# Minibinder design against bacterial ribosomal protein L20

Target, 50S ribosomal protein L20: MPRAKSSVVSRKRHKKVLKLAKGYYGAKSKLWIARINAAARNNGINYSKMMNGLKKAGVQVNRKMLADLAVNDTKAFNDLVDVAKGQLN

Starting design, a 93-residue minibinder: ESEFELSEEFLKLLARALPEARKVLKGPADVIKVVLSADGDTLKVTASEDYSFTVKLDPKNYKSEEERKKTLSKLIRIALRILVRAAKEQEAQ

Structure prediction before any mutation:
């Protein structure tokens, strides 16, 4: 990973890591949704129902964080599914 | 809308009941920020730019106050686990 001194790199140190991440969100969003959907299906719902239930519960989370929990902390993810299910019919 | 940060003293009280809170106490202090509204309806957790978690428990969306409190308790534990994940991600870097 180069630390080039170009004007693009220099204005990108910490704030620019965020800008590079923004350029990745489209492709990464599809991966995050697929991970969330697979984990939600293991709990008897799908991505759309989980997001709808979380919205009804008043929970705002980003998909990157949900995908991370789905892989690295399944208990936290499963608890969020339970919260979502509580708001679904 | 009133806000206050999670104090170290409050987090120590949580650590007696929630092992996850004990891990948060040992992490970087500037990564740990919990804001609870004065009326208890809003919980906002910010560990980093990528790890934030906001909850607003509108009473209209819950069958009873007991169900609302149960949901809040569960969400607090989830928030603490999110803070642990954020700390682990920072250590891996």
């Amino acid at each position: 990973m180069p630390r080039a001194k170009s004007s693009v790199v220099s204005r990108k140190r910490h704030k620019k890591v965020l800008k590079l991440a923004k350029g990745y969100y489209g492709a990464k969003s599809k991966l995050w949704i697929a991970r969330i959907n697979a984990a939600a299906r293991n709990n008897g719902i799908n991505y759309s129902k989980m997001m709808n239930g979380l919205k009804k519960a008043g929970v705002q989370v980003n998909r990157k964080m949900l995908a991370d929990l789905a892989v690295n902390d399944t208990k936290a993810f499963n608890d969020l599914v339970d919260v979502a299910k509580g708001q679904l019919n | 809308e009133s806000e206050f940060e999670l104090s170290e003293e409050f987090l120590k009280l949580l650590a007696r009941a929630l092992p996850e809170a004990r891990k948060v106490l040992k992490g970087p202090a500037d990564v740990i920020k919990v804001v609870l509204s004065a009326d208890g309806d809003t919980l906002k957790v910010t560990a980093s730019e990528d790890y934030s978690f906001t909850v607003k428990l509108d009473p209209k969306n819950y069958k009873s106050e007991e169900e609302r409190k149960k949901t809040l308790s569960k969400l607090i534990r989830i928030a603490l686990r999110i803070l642990v994940r954020a700390a682990k991600e920072q250590e891996a870097q």

The site on L20 was a mostly helical surface beginning at K56. It included an exposed loop from G58 to N62, a hydrophobic patch formed by V59, V61, M65, L69, L80 and V83, and nearby acidic residues such as D68, D73 and D79. The starting binder paired its third strand with that loop and laid its second helix across the patch.

All structures here were predicted, and every binding outcome was computed from them rather than measured. Each variant was built on the current lead, the best design up to that point, and compared with it.

## The third strand and its neighbors

T54Y+R81K had lower predicted affinity than the starting design and was not kept. Binder Y54 preserved the backbone hydrogen bond to target Q60 and added side-chain packing there. Binder R81 had formed a salt bridge with target D73 and rested against K75 and A76, whereas K81 only grazed D73 and A76. Lysine keeps the charge but lacks arginine's reach and broad guanidinium group, which may explain the result, although the tyrosine could also have contributed. The hydrogen bond from binder Y51 to target D68 was lost too.

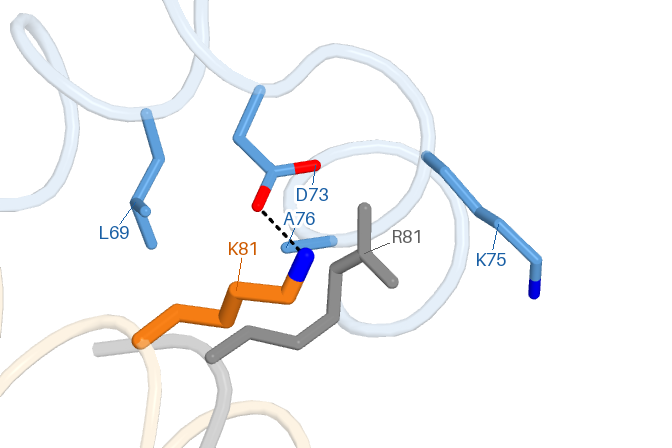
R81K beside target L69, D73, K75 and A76, with the old side chain in gray, the new one in orange and target residues in blue. The close-ups each come from a single predicted structure, whose polar contacts are dashed; the discussion ignores those that don't recur across predictions.

E1S+V55A was predicted to strengthen binding and became the current lead. Binder position 1 had no lasting contact with the target in either form. In the strand, binder V55 had only brushed target G58 and V59, while the smaller A55 packed against V59. A methyl group may let the strand settle closer to the target loop, though the two substitutions were not tested apart.

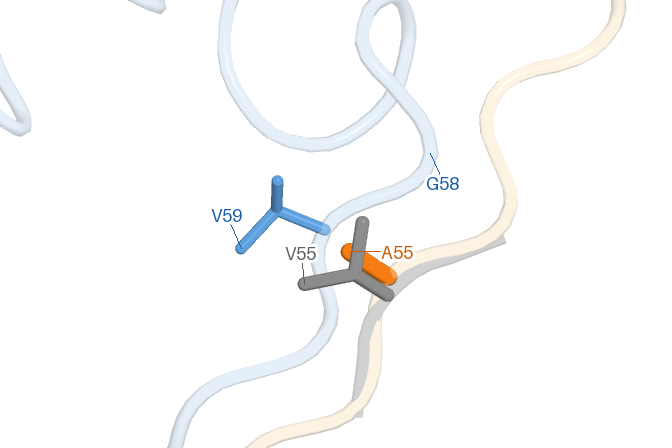
V55A with target G58 and V59.

D50E+N61Q left predicted affinity about the same, so the lead stood. Like the aspartate, binder E50 packed against target K64, formed a salt bridge with it and made a backbone hydrogen bond to N62. Binder Q61 retained the backbone hydrogen bond to target Q87. Each substitution added a methylene without changing the functional group, and these loop positions appeared to have room for it.

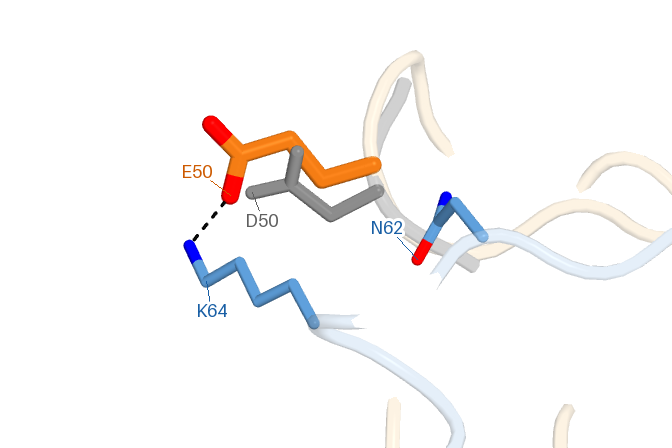
D50E with target N62 and K64.

S52T+I78V was expected to have little effect on affinity and was set aside. Binder position 52 made only glancing contact near target V61, N62 and M65 as either serine or threonine. On the second helix, binder I78 had packed against target D79 and L80, and the shorter valine reached only L80. The hydrophobic contact with L80 may be the more useful part of that interaction.

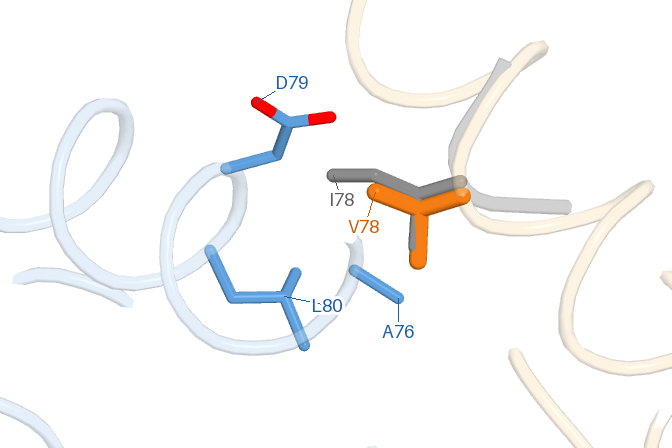
I78V with target A76, D79 and L80.

With F53M+E67L, predicted affinity was higher, and both substitutions were carried forward. Binder M53 lay against target V59 and V61, as the phenylalanine had. Binder E67 had scarcely reached target G86, but L67 packed against it. Binder Y62 also regained the packing on target A57 that it had in the starting design, while binder N61 lost its hydrogen bond to target Q87. A flexible methionine may fit the valines better than a rigid ring, and leucine is easier to bury than glutamate, but neither can be credited alone.

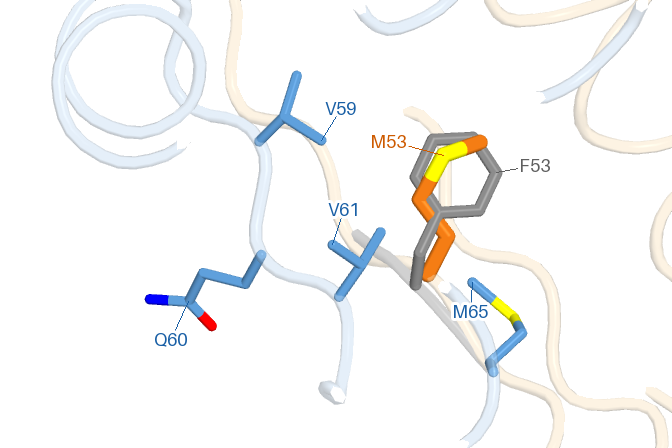
F53M with target V59, Q60, V61 and M65.

## The loops flanking the strand

K23R+D50E made no appreciable difference to predicted binding and was not adopted. Binder position 23, in the first helix, stayed clear of the target. Binder E50 again reproduced the aspartate's interactions with target N62 and K64, consistent with the flexible lysine accommodating an acid of either length.

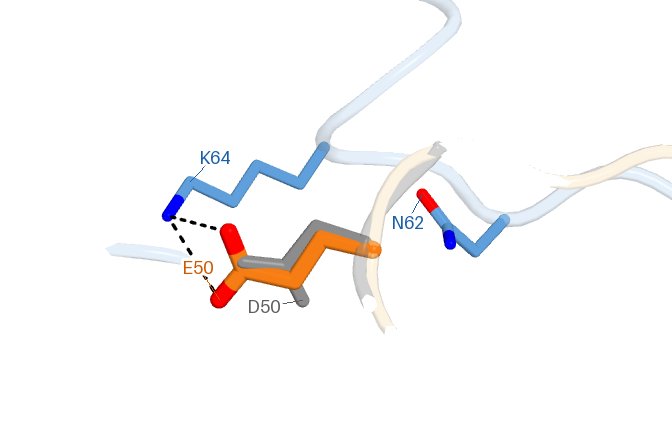
D50E beside target N62 and K64.

Predicted affinity also held steady with Y62F+Q90I, and the lead was unchanged. Removing the hydroxyl from binder Y62 eliminated its hydrogen bond to the backbone of target A57, but the ring still packed against that residue. Binder position 90 had no consistent target contact before or after. The hydroxyl therefore seemed dispensable as long as the ring remained.

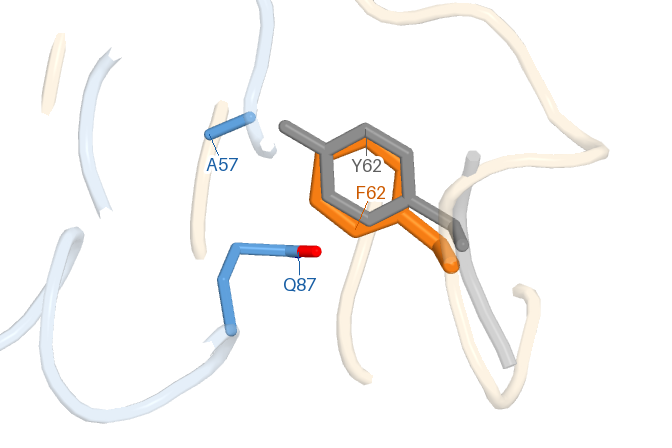
Y62F with target A57 and Q87.

N61D+E89L was predicted to bind about as well as the current lead and went no further. Binder position 61 only skimmed target K56 and Q87, and the new negative charge formed no salt bridge with the lysine. Binder E89 had sat near the like-charged target D68, which L89 hardly touched. Removing that pairing brought no evident benefit, perhaps because repulsion is weak at a solvent-exposed edge.

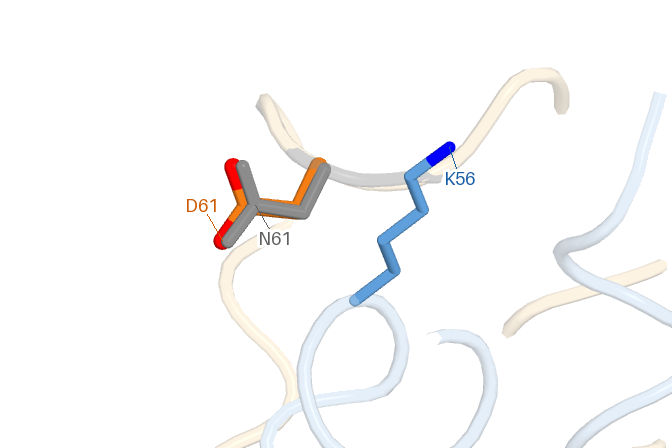
N61D with target K56.

V24L+D50E was expected to enhance affinity and took over as the current lead. The contacts did not explain why. Binder position 24 remained away from the target, E50 kept the same interactions with target N62 and K64, and binder L75 lost its packing on target V83. Since D50E had appeared in neutral variants before, an indirect effect of L24 on the binder's fold is plausible, but it was not isolated.

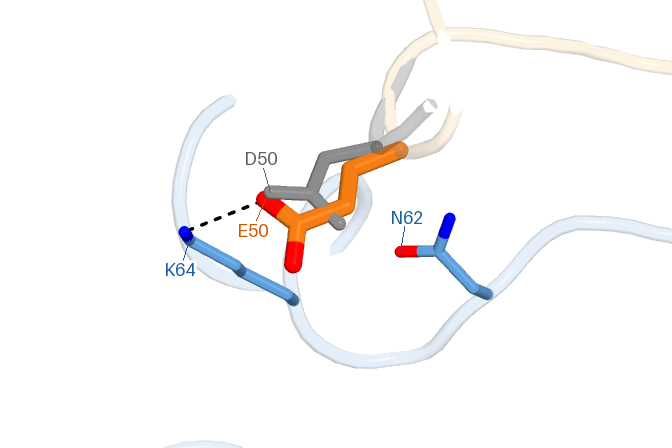
D50E next to target N62 and K64.

## The second helix near target D73

L67I+R81L was predicted to diminish binding and was dropped. Binder L67, by then only lightly touching target G86 and Q87, gave way to an isoleucine with no steady contact. Binder L81 still packed on target A76 but lost the salt bridge to D73 and the contact with K75. Leucine can mimic part of arginine's hydrocarbon stem, but it cannot pair with a carboxylate. Other contacts shifted as well: binder E89 gained a salt bridge to target K64, while binder K63 lost a hydrogen bond to the backbone of target N89.

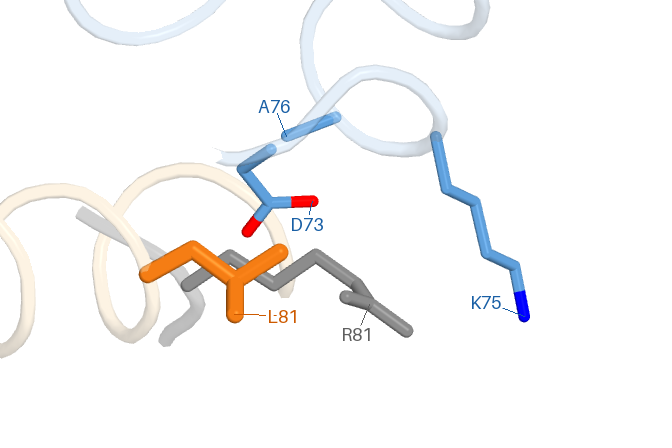
R81L with target D73, K75 and A76.

L67P+R81Q likewise gave lower predicted affinity, leaving the lead in place. Binder P67 made no sustained contact with the target, and proline can also disturb a helix. Binder Q81 retained only the packing on target A76, so a neutral polar group did not replace the salt bridge to D73. Lysine, leucine and glutamine at position 81 had each lost that bridge and each accompanied weaker predicted binding. This suggested a specific need for arginine, even though every case included another substitution.

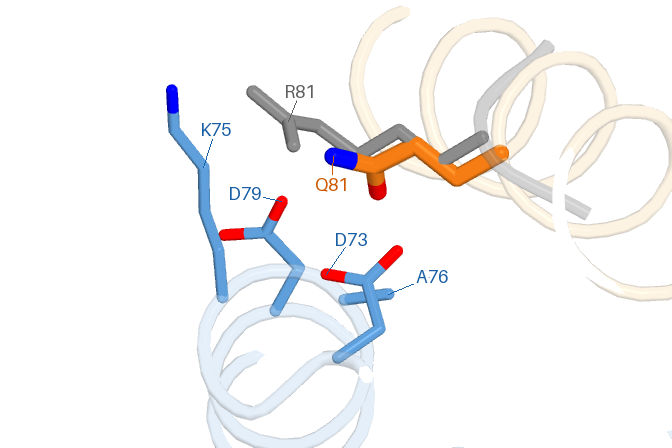
R81Q with target D73, K75, A76 and D79.

## The strand and the loop preceding it

For A55S+K56Y, predicted affinity was essentially unchanged, and the variant was not retained. Binder S55 packed against target V59 as alanine had, in keeping with a position suited to small side chains. Binder Y56 maintained the backbone hydrogen bond to target G58. Because that bond joins the two main chains, it could plausibly survive a considerable change of side chain.

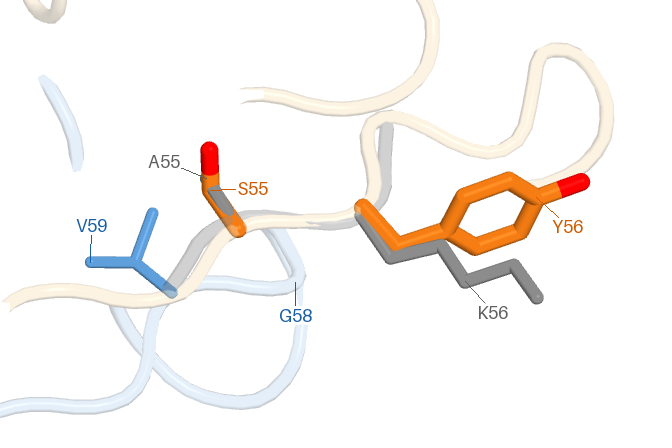
A55S+K56Y with target G58 and V59.

E50D+Y51E was predicted to weaken binding sharply and was discarded. Binder D50 restored the original residue and kept its contacts with target N62 and K64. Binder Y51 had packed against target M65 and D68 and hydrogen-bonded to D68, whereas E51 packed only on M65 and placed a negative charge beside the aspartate. Binder K74 and R85 also lost some packing. As earlier leads had carried D50, the likelier cause was exchanging an aromatic hydrogen-bond donor for a repelling acid.

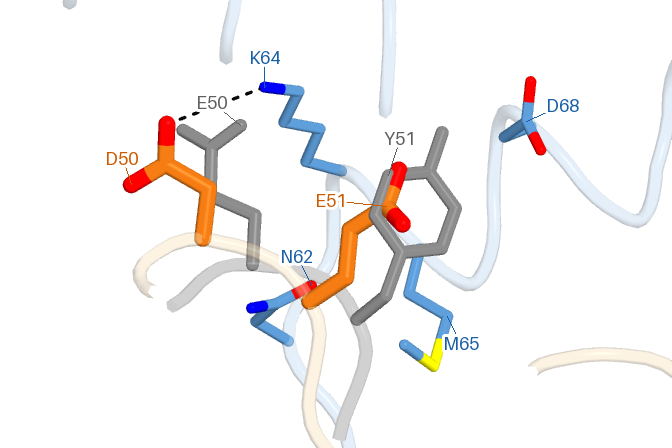
E50D+Y51E with target N62, K64, M65 and D68.

## The second helix and the loop leading into it

Y62S+R81Q had much lower predicted affinity and did not replace the lead. Binder S62 lost both the packing and the hydrogen bond that tyrosine had made with target A57. Binder Q81 again touched target A76 without bridging to D73. Binder R77 picked up a salt bridge with target D79 but also approached the like-charged K75. The drop was larger than with L67P+R81Q, which suggested that losing the ring at position 62 carried a cost of its own.

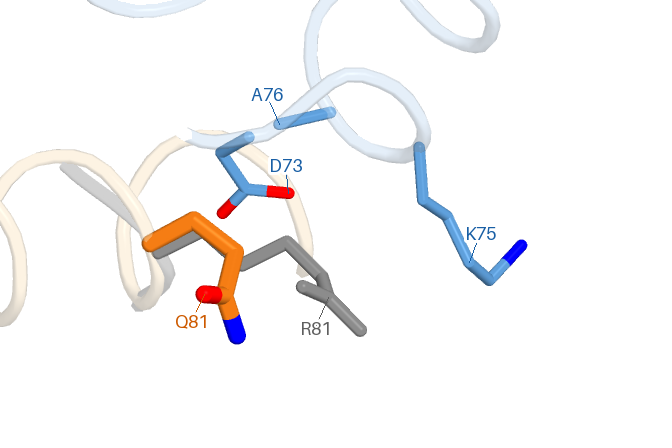
R81Q beside target D73, K75 and A76.

T71W+K74Y was expected to reduce affinity greatly and was not pursued. In the current lead, binder T71 packed against target V83, while binder K74 lay across target D79, D82 and V83 and formed salt bridges with the aspartates. The variant could not be placed on the target with confidence, so its contacts are unknown. Bulky rings may have crowded this face of the helix, and tyrosine could not supply the lysine's charge.

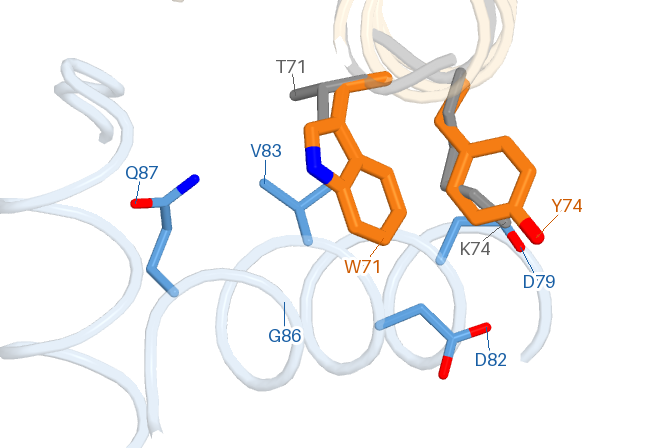
T71W+K74Y with target D79, D82, V83, G86 and Q87.

Predicted affinity was far lower with E9D+R85G, so the lead was kept. Binder position 9 had no stable target contact as either acid. Binder R85 had formed a salt bridge with target D68 and packed against L69, N72 and D73, all of which disappeared with glycine. That loss was the probable cause, possibly compounded by glycine's tendency to destabilize helices.

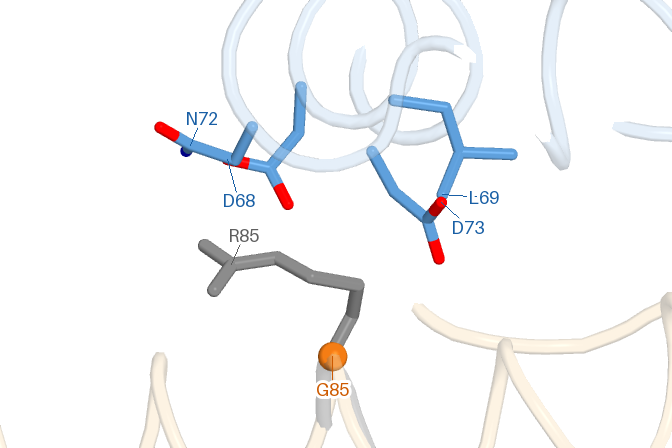
R85G with target D68, L69, N72 and D73.

Y62F+K74R was predicted to leave binding much as it was and was not carried forward. Binder F62 again lacked the hydrogen bond to target A57, but packed against both A57 and Q87. Binder R74 kept the salt bridge to target D82 and the packing on D82 and V83, while losing contact with D79. Either long, basic side chain thus appeared workable at this position.

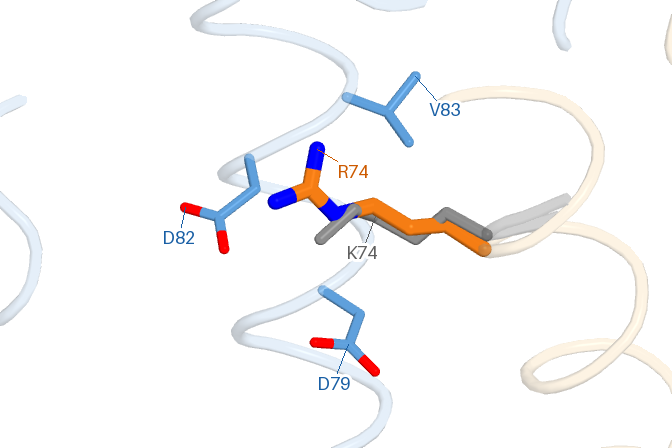
K74R with target D79, D82 and V83.

## The resulting design

The best design overall carried E1S+V24L+D50E+F53M+V55A+E67L. Its predicted affinity was much higher than that of the starting design, and its interface was modelled with confidence.

Final sequence: SSEFELSEEFLKLLARALPEARKLLKGPADVIKVVLSADGDTLKVTASEEYSMTAKLDPKNYKSEELRKKTLSKLIRIALRILVRAAKEQEAQ

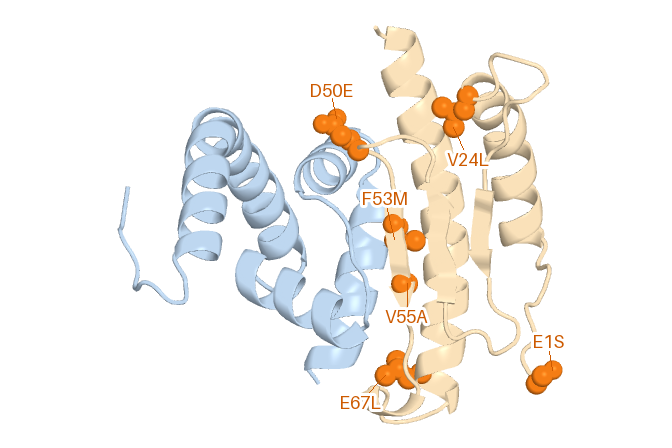
The whole final complex, with the target in pale blue, the binder in pale orange and side chains that differ from the start as orange spheres.

## What L20 wants from a binder

The predictions favored a strand paired through its backbone with target G58 and Q60, here by binder positions 56 and 54. Binder position 53 suited a hydrophobic residue against target V59 and V61, with methionine in the best design, and position 55 suited alanine or serine. On either side, the models favored tyrosine at binder position 51 against target M65 and D68, and tyrosine or phenylalanine at position 62 against target A57. Either acid at binder position 50 paired with target K64.

Along the helix, the predictions favored basic residues facing the target's aspartates: binder R85 for D68, R81 for D73, and lysine or arginine at position 74 for D82. Binder T71, L75, I78 and I82 covered the hydrophobic patch, with valine tolerated at 78.

The changes to avoid, judging from paired substitutions, were replacing binder R81 even with lysine, removing the side chain of R85, putting an acid at position 51, shrinking position 62 to serine, and introducing large aromatic residues at positions 71 and 74 together.